# Fitting a minibinder to a urease accessory protein

The surface this binder covers, on a urease accessory protein from Nitrososphaerota, is a spread of helices and loops where hydrophobic patches lie among charged side chains. The binder, 63 residues long, lays two helices across it. Nothing here is measured in an experiment: structures and binding effects alike are computed predictions.

Target sequence: MSDHEFHLMQLADSFFPSGMFGLSGGLESFVKSGRIRSRNDVLCFIQNQMNFQLVPFDCAVLSAVMNAAKKGDFAGAAAADNQCYSLKLIKEVRTASTRSGRQLLYCLVHMTNDRFAKKMYSQVETKRSAGTYPACLAVAANALGIPKKSAIRMMLYSYCVSVVGAAVRLGIISHIEGQGLLTQLARDVNSAKVRRNISELWQLTPLAEIMQMQHERAELRMFIT

Starting binder sequence: MKILTAEELEELVEKNHKQIEKYLDKFSDEEKKAYKKHKKEHMKDVREQNKRYEELLKEYKKE

The predicted pose of the binder on its target:
């Protein structure tokens, strides 16, 4: 096992203190509204979010920040992070992203002596950088020698696990059905194509955006998102 | 990597909101009301973060 393969598993593991496993990715509101009732509904939800939210937006940010970190271009990394924060339309989503990103960086600076990571953490801790999760994961991947393609797949995998886990806890699917979904989603994760140009970040999930705005106002919530 | 001015970033944020607004007629009055509140909070958060980010950029220019 190569060194970066171990670190991939470390970052993706539920033991890692990023807070990712407390997130439903917007699923909870869809379930409460009756819009998601079945295994196939969960699958379609995840595929839609990956194709029209994560890949064109979060993954593009991760790619851009990894390029910047490799070159030592901290201004470029900070710019991509700020743009990522500003384009996350839902406060609950912005807060979850920056909370997870900050926790990841905190852990990272105790795992490595990478100068870029330490500078990024300092600026996030003093609130001069937002510290969005895609940006912080990119910094971590660079510090740990993780290839860009692997980092993208790990972020998409983590998303899939979070939503499938939420679906199990909400009673939509069984644990066994959840494993079947993850196996099926491996194809979508492996085939994802990330845009190279960050100058026009985009996302188009209007129903999910509206439902996540309602989740923030819900009186009873099982998940942070 | 392109670094947007605060004005350019706010314009991009507004452009993203306009994409959602094309679908608002398909949502309840309660959902529309929540959206408007969230948009106002979002623009405030963007402006606040941009002030801190601009301070960071000034620091980089001195280096």
């Amino acid at each position: 096992m190569s060194d970066h393969e171990f670190h991939l598993m470390q970052l993706a593991d539920s033991f890692f203190p990023s807070g990712m496993f407390g997130l439903s990715g917007g699923l909870e509101s869809f379930v409460k509204s009756g819009r998601i009732r079945s295994r196939n509904d969960v699958l379609c939800f995840i595929q839609n979010q990956m194709n029209f939210q994560l890949v064109p937006f979060d993954c593009a940010v991760l790619s851009a920040v990894m390029n910047a970190a490799k070159k030592g271009d901290f201004a470029g990394a900070a710019a991509a992070d700020n743009q990522c924060y500003s384009l996350k339309l839902i406060k609950e989503v912005r807060t979850a992203s920056t909370r997870s990103g900050r926790q990841l960086l905190y852990c990272l600076v105790h795992m490595t002596n990478d100068r870029f990571a330490k500078k990024m953490y300092s600026q996030v801790e003093t609130k001069r950088s937002a510290g969005t999760y895609p940006a912080c994961l990119a910094v971590a991947a660079n510090a740990l020698g993780i290839p860009k393609k692997s980092a993208i797949r790990m972020m998409l995998y983590s998303y899939c696990v979070s939503v499938v886990g939420a679906a199990v806890r909400l009673g939509i699917i069984s644990h066994i059905e959840g494993q079947g979904l993850l196996t099926q989603l491996a194809r979508d994760v492996n085939s994802a194509k990330v845009r190279r140009n960050i100058s026009e970040l985009w996302q188009l999930t209007p129903l999910a955006e509206i439902m996540q705005m309602q989740h923030e106002r819900a009186e009873l919530r099982m998940f942070i998102t | 990597m392109k670094i947007l001015t605060a004005e350019e970033l706010e314009e991009l944020v507004e452009k993203n909101h306009k994409q959602i607004e094309k679908y608002l007629d398909k949502f309840s009055d309660e959902e529309k009301k929540a959206y408007k509140k969230h948009k106002k909070e979002h623009m405030k958060d963007v402006r606040e973060q941009n002030k801190r980010y601009e301070e960071l950029l000034k620091e980089y220019k001195k280096e």

Each variant makes one or more replacements in the incumbent, the best binder so far.

## The target's Gln203 to Arg217 stretch and the binder's tail

We begin in the binder's second helix with alanine 34 to glutamate. The alanine rests against target Arg217. With this replacement, the binder is predicted to end up binding about as well as before. Glu34 forms a salt bridge with that arginine, and binder Glu41 gains one with target Lys91. Such pairs may only just repay the cost of shedding water. The starting design stays.

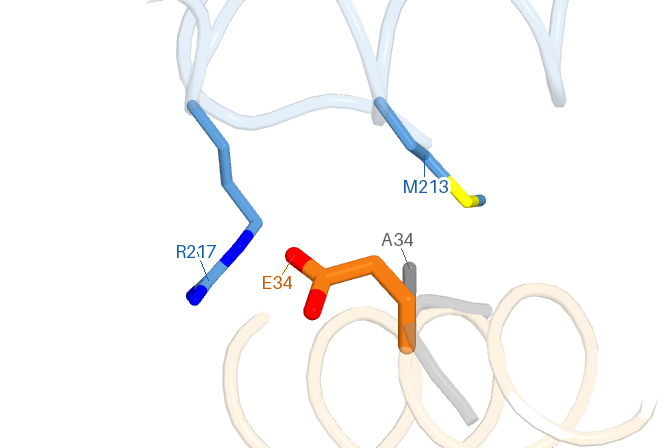
Alanine 34 to glutamate, with the old side chain in gray, the new one in orange, and target Met213 and Arg217 in blue. The close-ups each come from a single predicted structure, whose polar contacts are dashed; a bond that most other predictions lack is treated as absent in the text.

Asparagine 16 to arginine alters a first-helix residue that only grazes target Leu87, Leu89 and Gln203. Compared with the incumbent, it produces tighter predicted binding. Arg16 lies against target Leu89 and Gln203 and forms a salt bridge with Glu209. Its length probably lets it combine packing with charge pairing. This variant becomes the incumbent.

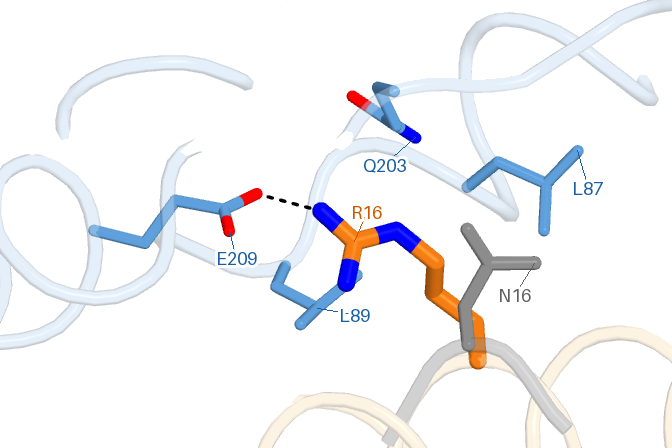
Asparagine 16 to arginine, with target Leu87, Leu89, Gln203 and Glu209.

Tyrosine 23 to phenylalanine comes with leucine 24 to valine, both in the first helix. The tyrosine sits on target Pro206, and the leucine brushes Ile210. If both replacements were made, predicted binding would probably be untouched. Phe23 keeps the proline contact and Val24 settles against target Ile210, suggesting an even exchange of hydrophobic surface. Neither is kept.

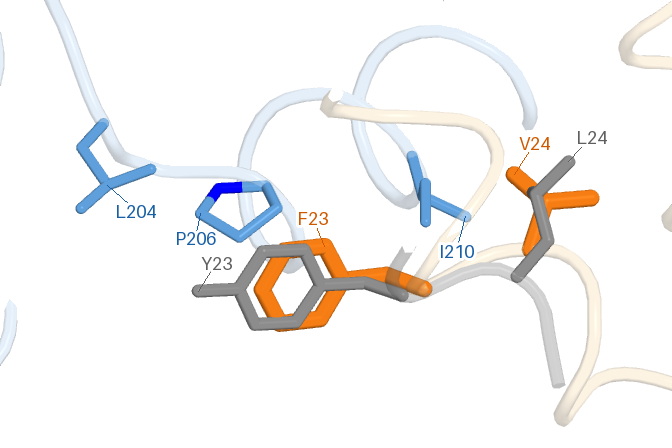
Tyrosine 23 to phenylalanine and leucine 24 to valine, with target Leu204, Pro206 and Ile210.

Glutamate 63 to arginine reverses the charge of the binder's last side chain, which in the incumbent scarcely reaches target Lys119. Taken alone, this variant may well bind as tightly as the incumbent, by prediction. Arg63 finds no lasting partner, so the tip probably contributes little. The glutamate stays.

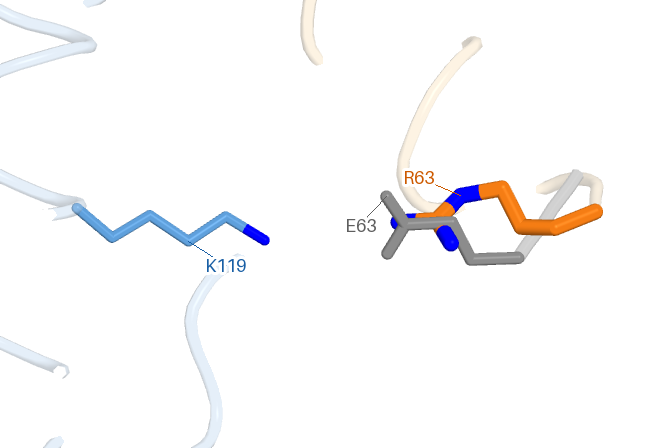
Glutamate 63 to arginine, with target Lys119.

Tyrosine 23 to phenylalanine now appears by itself, removing the hydroxyl from the ring on target Pro206. The modelled complex holds together about as tightly as the incumbent's. Phe23 touches target Leu204 as well as Pro206, and the hydroxyl seems dispensable. The incumbent stands.

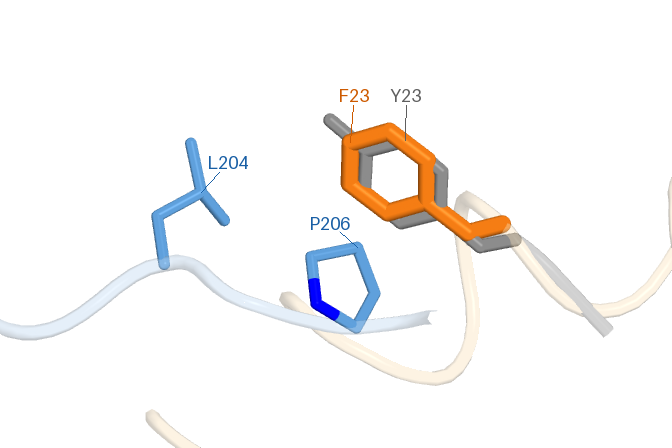
Tyrosine 23 to phenylalanine, with target Leu204 and Pro206.

## The middle of the binder's second helix

Tyrosine 23 to leucine is paired with aspartate 45 to glycine. The tyrosine contacts target Pro206, while the aspartate lies against target Arg94 in a salt bridge. With this pair, the binder ends up binding far worse in the prediction. Leu23 still reaches the proline, but Gly45 loses the arginine and only skims target Tyr85. The lost bridge and glycine's tendency to loosen helices are plausible causes, though the leucine may share the blame. Both are discarded.

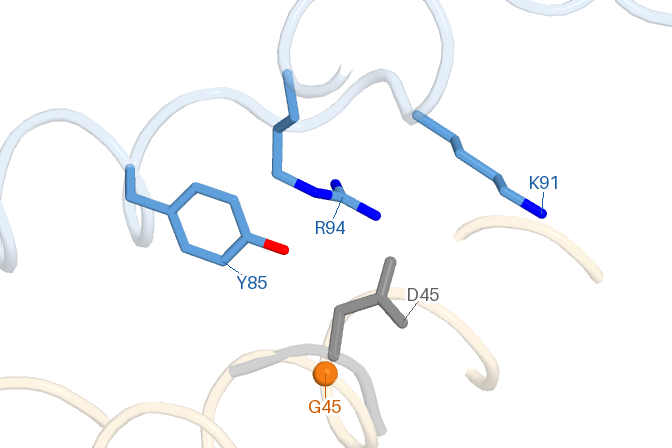
Aspartate 45 to glycine, with target Tyr85, Lys91 and Arg94.

Histidine 38 to alanine comes with lysine 61 to leucine. The histidine touches target Met213 and hydrogen-bonds to its backbone and to Glu216; the lysine, in the binder's tail, has no stable target contact. Against the incumbent, the pair produces tighter computed binding. Ala38 still touches the methionine without those hydrogen bonds, Leu61 remains unengaged, and binder Leu56 gains contact with target Phe74 and Ala78. The contacts do not clearly explain the gain, and neither replacement can claim it alone. Both enter the new incumbent.

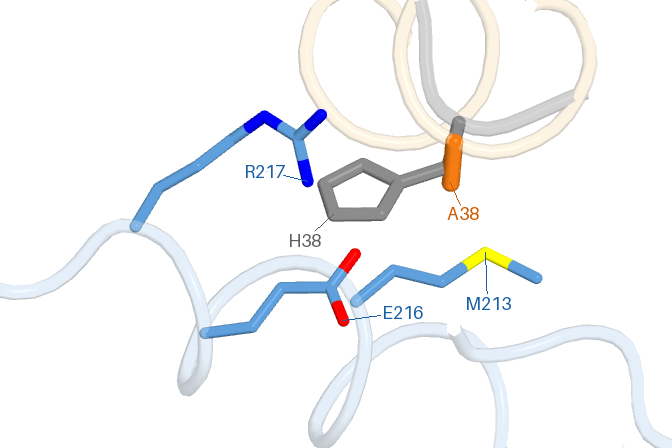
Histidine 38 to alanine, with target Met213, Glu216 and Arg217.

Histidine 42 to asparagine changes a residue that hydrogen-bonds to the backbone of target Ser86 and leans on Leu89 and Arg94. If it were made, binding would be expected to stay about the same. Asn42 gives up the arginine contact but retains the hydrogen bond and the leucine contact, which may be enough. The histidine remains.

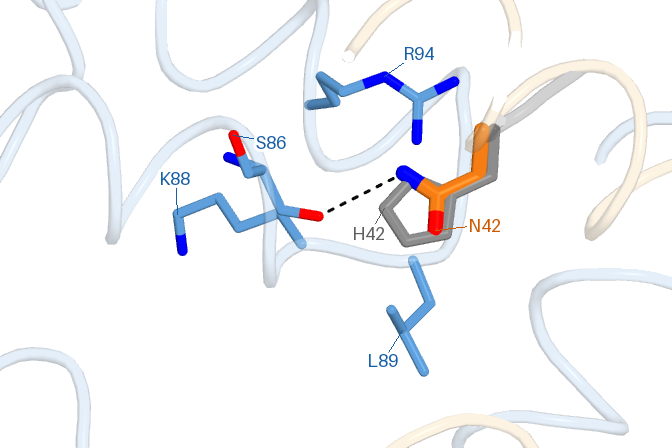
Histidine 42 to asparagine, with target Ser86, Lys88, Leu89 and Arg94.

## The two ends of the second helix

Glutamate 31 to threonine accompanies tyrosine 53 to methionine. The glutamate lightly touches target Arg35, Ile210, Met211 and Gln214; the tyrosine covers target Ala78, Ala79 and Asn82. On its own, this variant may well match the incumbent's predicted affinity. Thr31 hydrogen-bonds to target Gln214 and Met53 covers the tyrosine's patch, while binder Asp45 loses a salt bridge to target Lys91. Gains and losses may cancel, and neither replacement is kept.

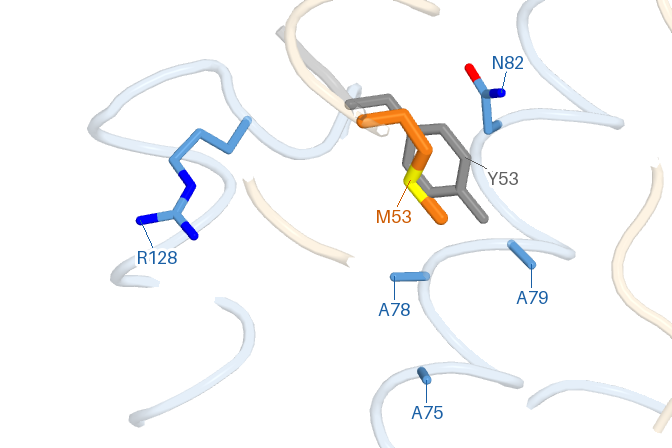
Tyrosine 53 to methionine, with target Ala78, Ala79 and Asn82.

Tyrosine 53 to histidine revisits that patch, together with leucine 56 to methionine. The leucine nestles among target Phe74, Ala78, Gln123 and Arg128. The resulting complex is computed to be about as tight as the incumbent's. His53 preserves the tyrosine's contacts, and Met56 keeps the leucine's except for target Ala78. Both sites appear to accept different shapes. The incumbent is unchanged.

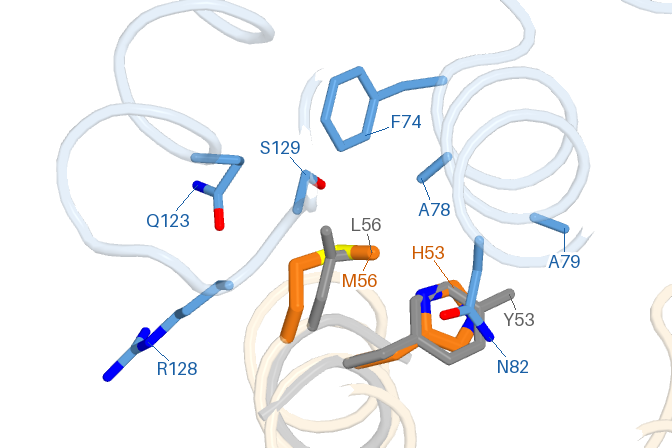
Leucine 56 to methionine and tyrosine 53 to histidine, with target Phe74, Ala78, Ala79, Asn82, Gln123 and Arg128.

Glutamate 31 to alanine trims the side chain that brushes target Gln214, while leucine 56 to phenylalanine enlarges the one on target Phe74. As for this pair, the binder ends up with much the same predicted binding. Ala31 rests on the glutamine, and Phe56 meets the same partners as the leucine, so the ring apparently adds little. Neither is carried forward.

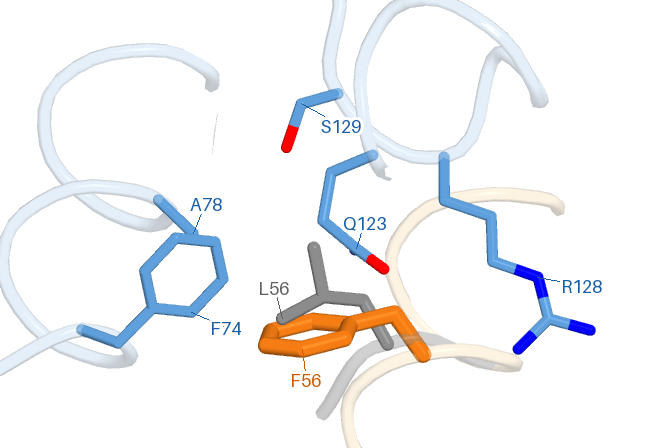
Leucine 56 to phenylalanine, with target Phe74, Ala78, Gln123 and Arg128.

## Around target Glu216 and the binder's connecting loop

Alanine 38 to arginine puts a long, charged side chain where a methyl group touches target Met213. Relative to the incumbent, it produces roughly equivalent modelled binding. Arg38 keeps that contact, hydrogen-bonds to the methionine's backbone and forms salt bridges with target Glu92 and Glu216. Small size therefore seems unnecessary here, although immobilizing and desolvating arginine may offset its new bonds. The alanine stays.

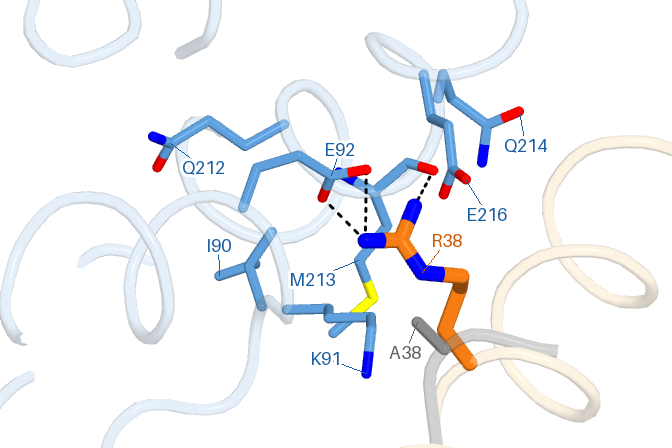
Alanine 38 to arginine, with target Glu92, Met213 and Glu216.

Glutamate 41 to asparagine is combined with leucine 56 to phenylalanine. The glutamate pairs with target Arg217 but lies near the similarly charged Glu216; the leucine occupies the target's Phe74 patch. Were these made, predicted binding would probably be unaffected. Asn41 merely grazes target Arg94, and Phe56 again keeps the leucine's partners. Removing an attraction along with a repulsion may balance out. Neither is adopted.

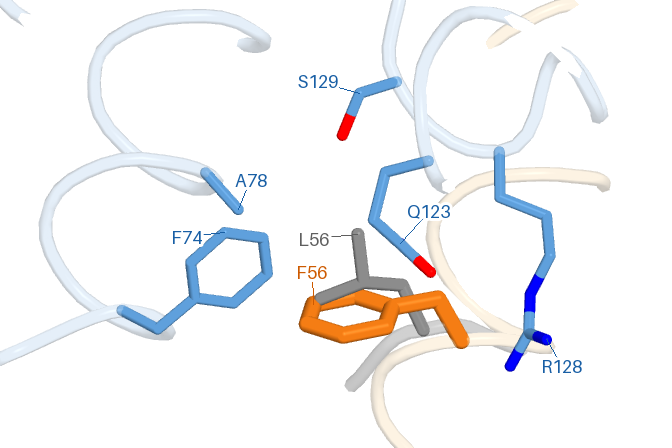
Leucine 56 to phenylalanine, beside target Phe74, Ala78, Gln123, Arg128 and Ser129.

Phenylalanine 27 to tyrosine, in the connecting loop, comes with glutamate 41 to glutamine. The ring lies on target Leu207 and Ile210, and the glutamate near target Glu216 and Arg217. Taken by itself, the variant may well equal the incumbent in computed affinity. Tyr27 holds the same hydrophobic contacts, while Gln41 exchanges its charged neighbours for contact with target Lys91, perhaps another even trade. The incumbent stands.

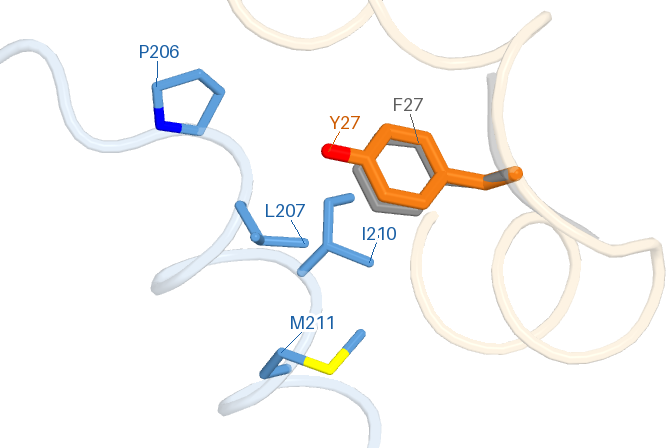
Phenylalanine 27 to tyrosine, with target Pro206, Leu207, Ile210 and Met211.

## The target's loops and the binder's amino terminus

Arginine 52 to histidine alters a second-helix residue that lies along target Lys127 and hydrogen-bonds to its backbone. This complex is predicted to be about as tight as the incumbent's. His52 keeps the contact without the hydrogen bond, and binder Gln49 loses its bond to the same backbone. These bonds seem to add little, perhaps because water can substitute. The arginine stays.

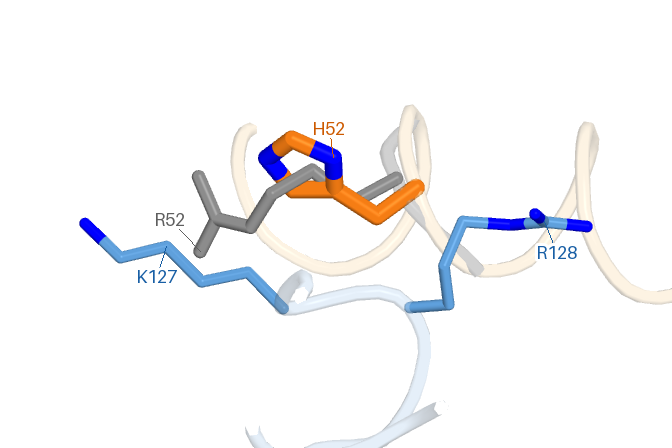
Arginine 52 to histidine, with target Lys127 and Arg128.

Histidine 42 to tyrosine enlarges the ring that bonds to the backbone of target Ser86 and touches Leu89 and Arg94. Here the binder ends up with far worse predicted binding. Tyr42 keeps the hydrogen bond and lies against target Ser86 and Leu89, but neither it nor binder Asp45 now packs against target Arg94. Asparagine at 42 also lost that arginine without penalty, so the likelier cause is tyrosine's bulk disturbing its surroundings. The replacement is dropped.

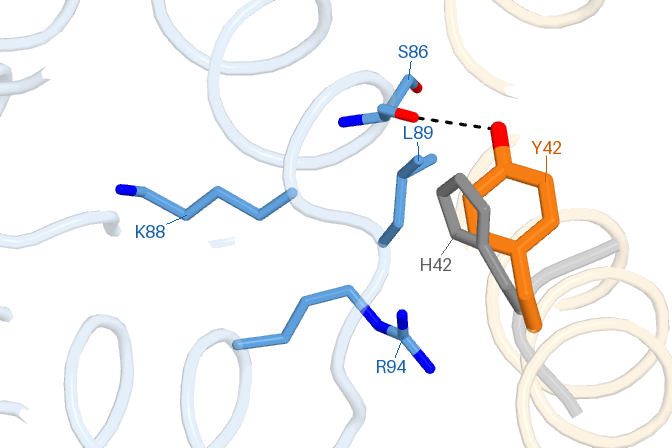
Histidine 42 to tyrosine, with target Ser86, Lys88, Leu89 and Arg94.

Methionine 1 to serine shortens the binder's first residue, which rests on target Gly76, Ala80 and Ile198. Set against the incumbent, it produces about equivalent predicted binding. Ser1 only brushes target Asp73 and Gly76; a chain end may be too mobile for its packing to matter much. The methionine remains.

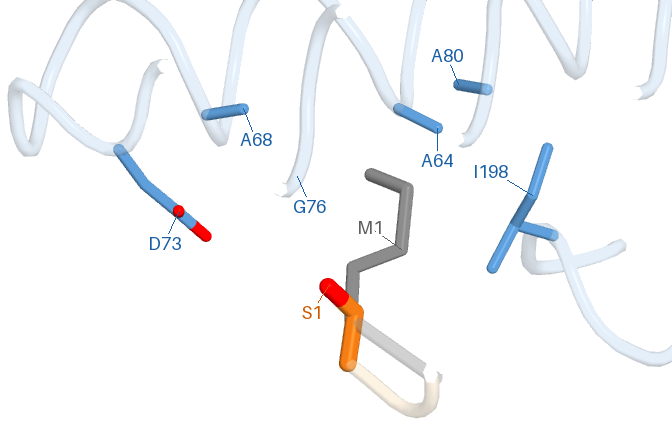
Methionine 1 to serine, with target Asp73, Gly76, Ala80 and Ile198.

Arginine 52 to proline again replaces the side chain bonded to the backbone of target Lys127. If it were made, modelled binding would probably change little. Pro52 touches target Lys127 and Arg128 without the hydrogen bond. Proline usually strains a helix, and the contacts do not explain its acceptance here. It is not kept.

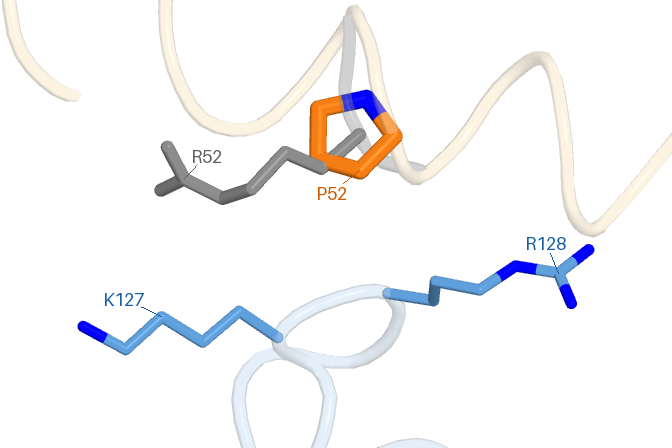
Arginine 52 to proline, with target Lys127 and Arg128.

## The whole interface

The best design carries asparagine 16 to arginine, histidine 38 to alanine and lysine 61 to leucine, and is predicted to bind far better than the starting binder.

Final binder sequence: MKILTAEELEELVEKRHKQIEKYLDKFSDEEKKAYKKAKKEHMKDVREQNKRYEELLKEYLKE

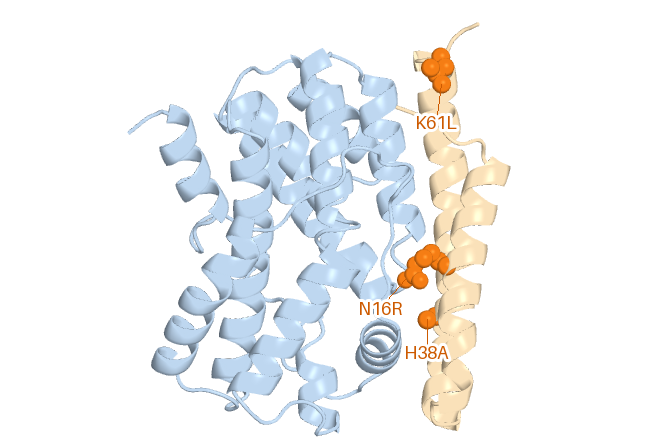
The final complex, with the target in pale blue, the binder in pale orange and the side chains that differ from the start as orange spheres.

The predictions favor a long, positive side chain at binder position 16, reaching past target Leu89 to Glu209. They also favor binder Ala38 and Leu61 as a pair, though arginine serves about as well at 38. At the centre, they favor a compact hydrogen-bond donor at binder position 42, histidine or asparagine, facing the backbone of target Ser86, and probably binder Asp45 facing target Lys91 and Arg94.

Around these, binder Leu9, Leu12, Val13 and Ile20 supply hydrophobic contact, although no variant tests them. Binder positions 23 and 27 cover target Pro206, Leu207 and Ile210 with either phenylalanine or tyrosine, while positions 53 and 56 accept several sizeable side chains against the target's Phe74 to Asn82 stretch.

The predictions argue against a bulky tyrosine at binder position 42, and against glycine at 45 together with leucine at 23. Extra salt bridges from positions 34 and 38 bring no clear predicted gain, so a new contact alone is weak grounds for keeping a replacement.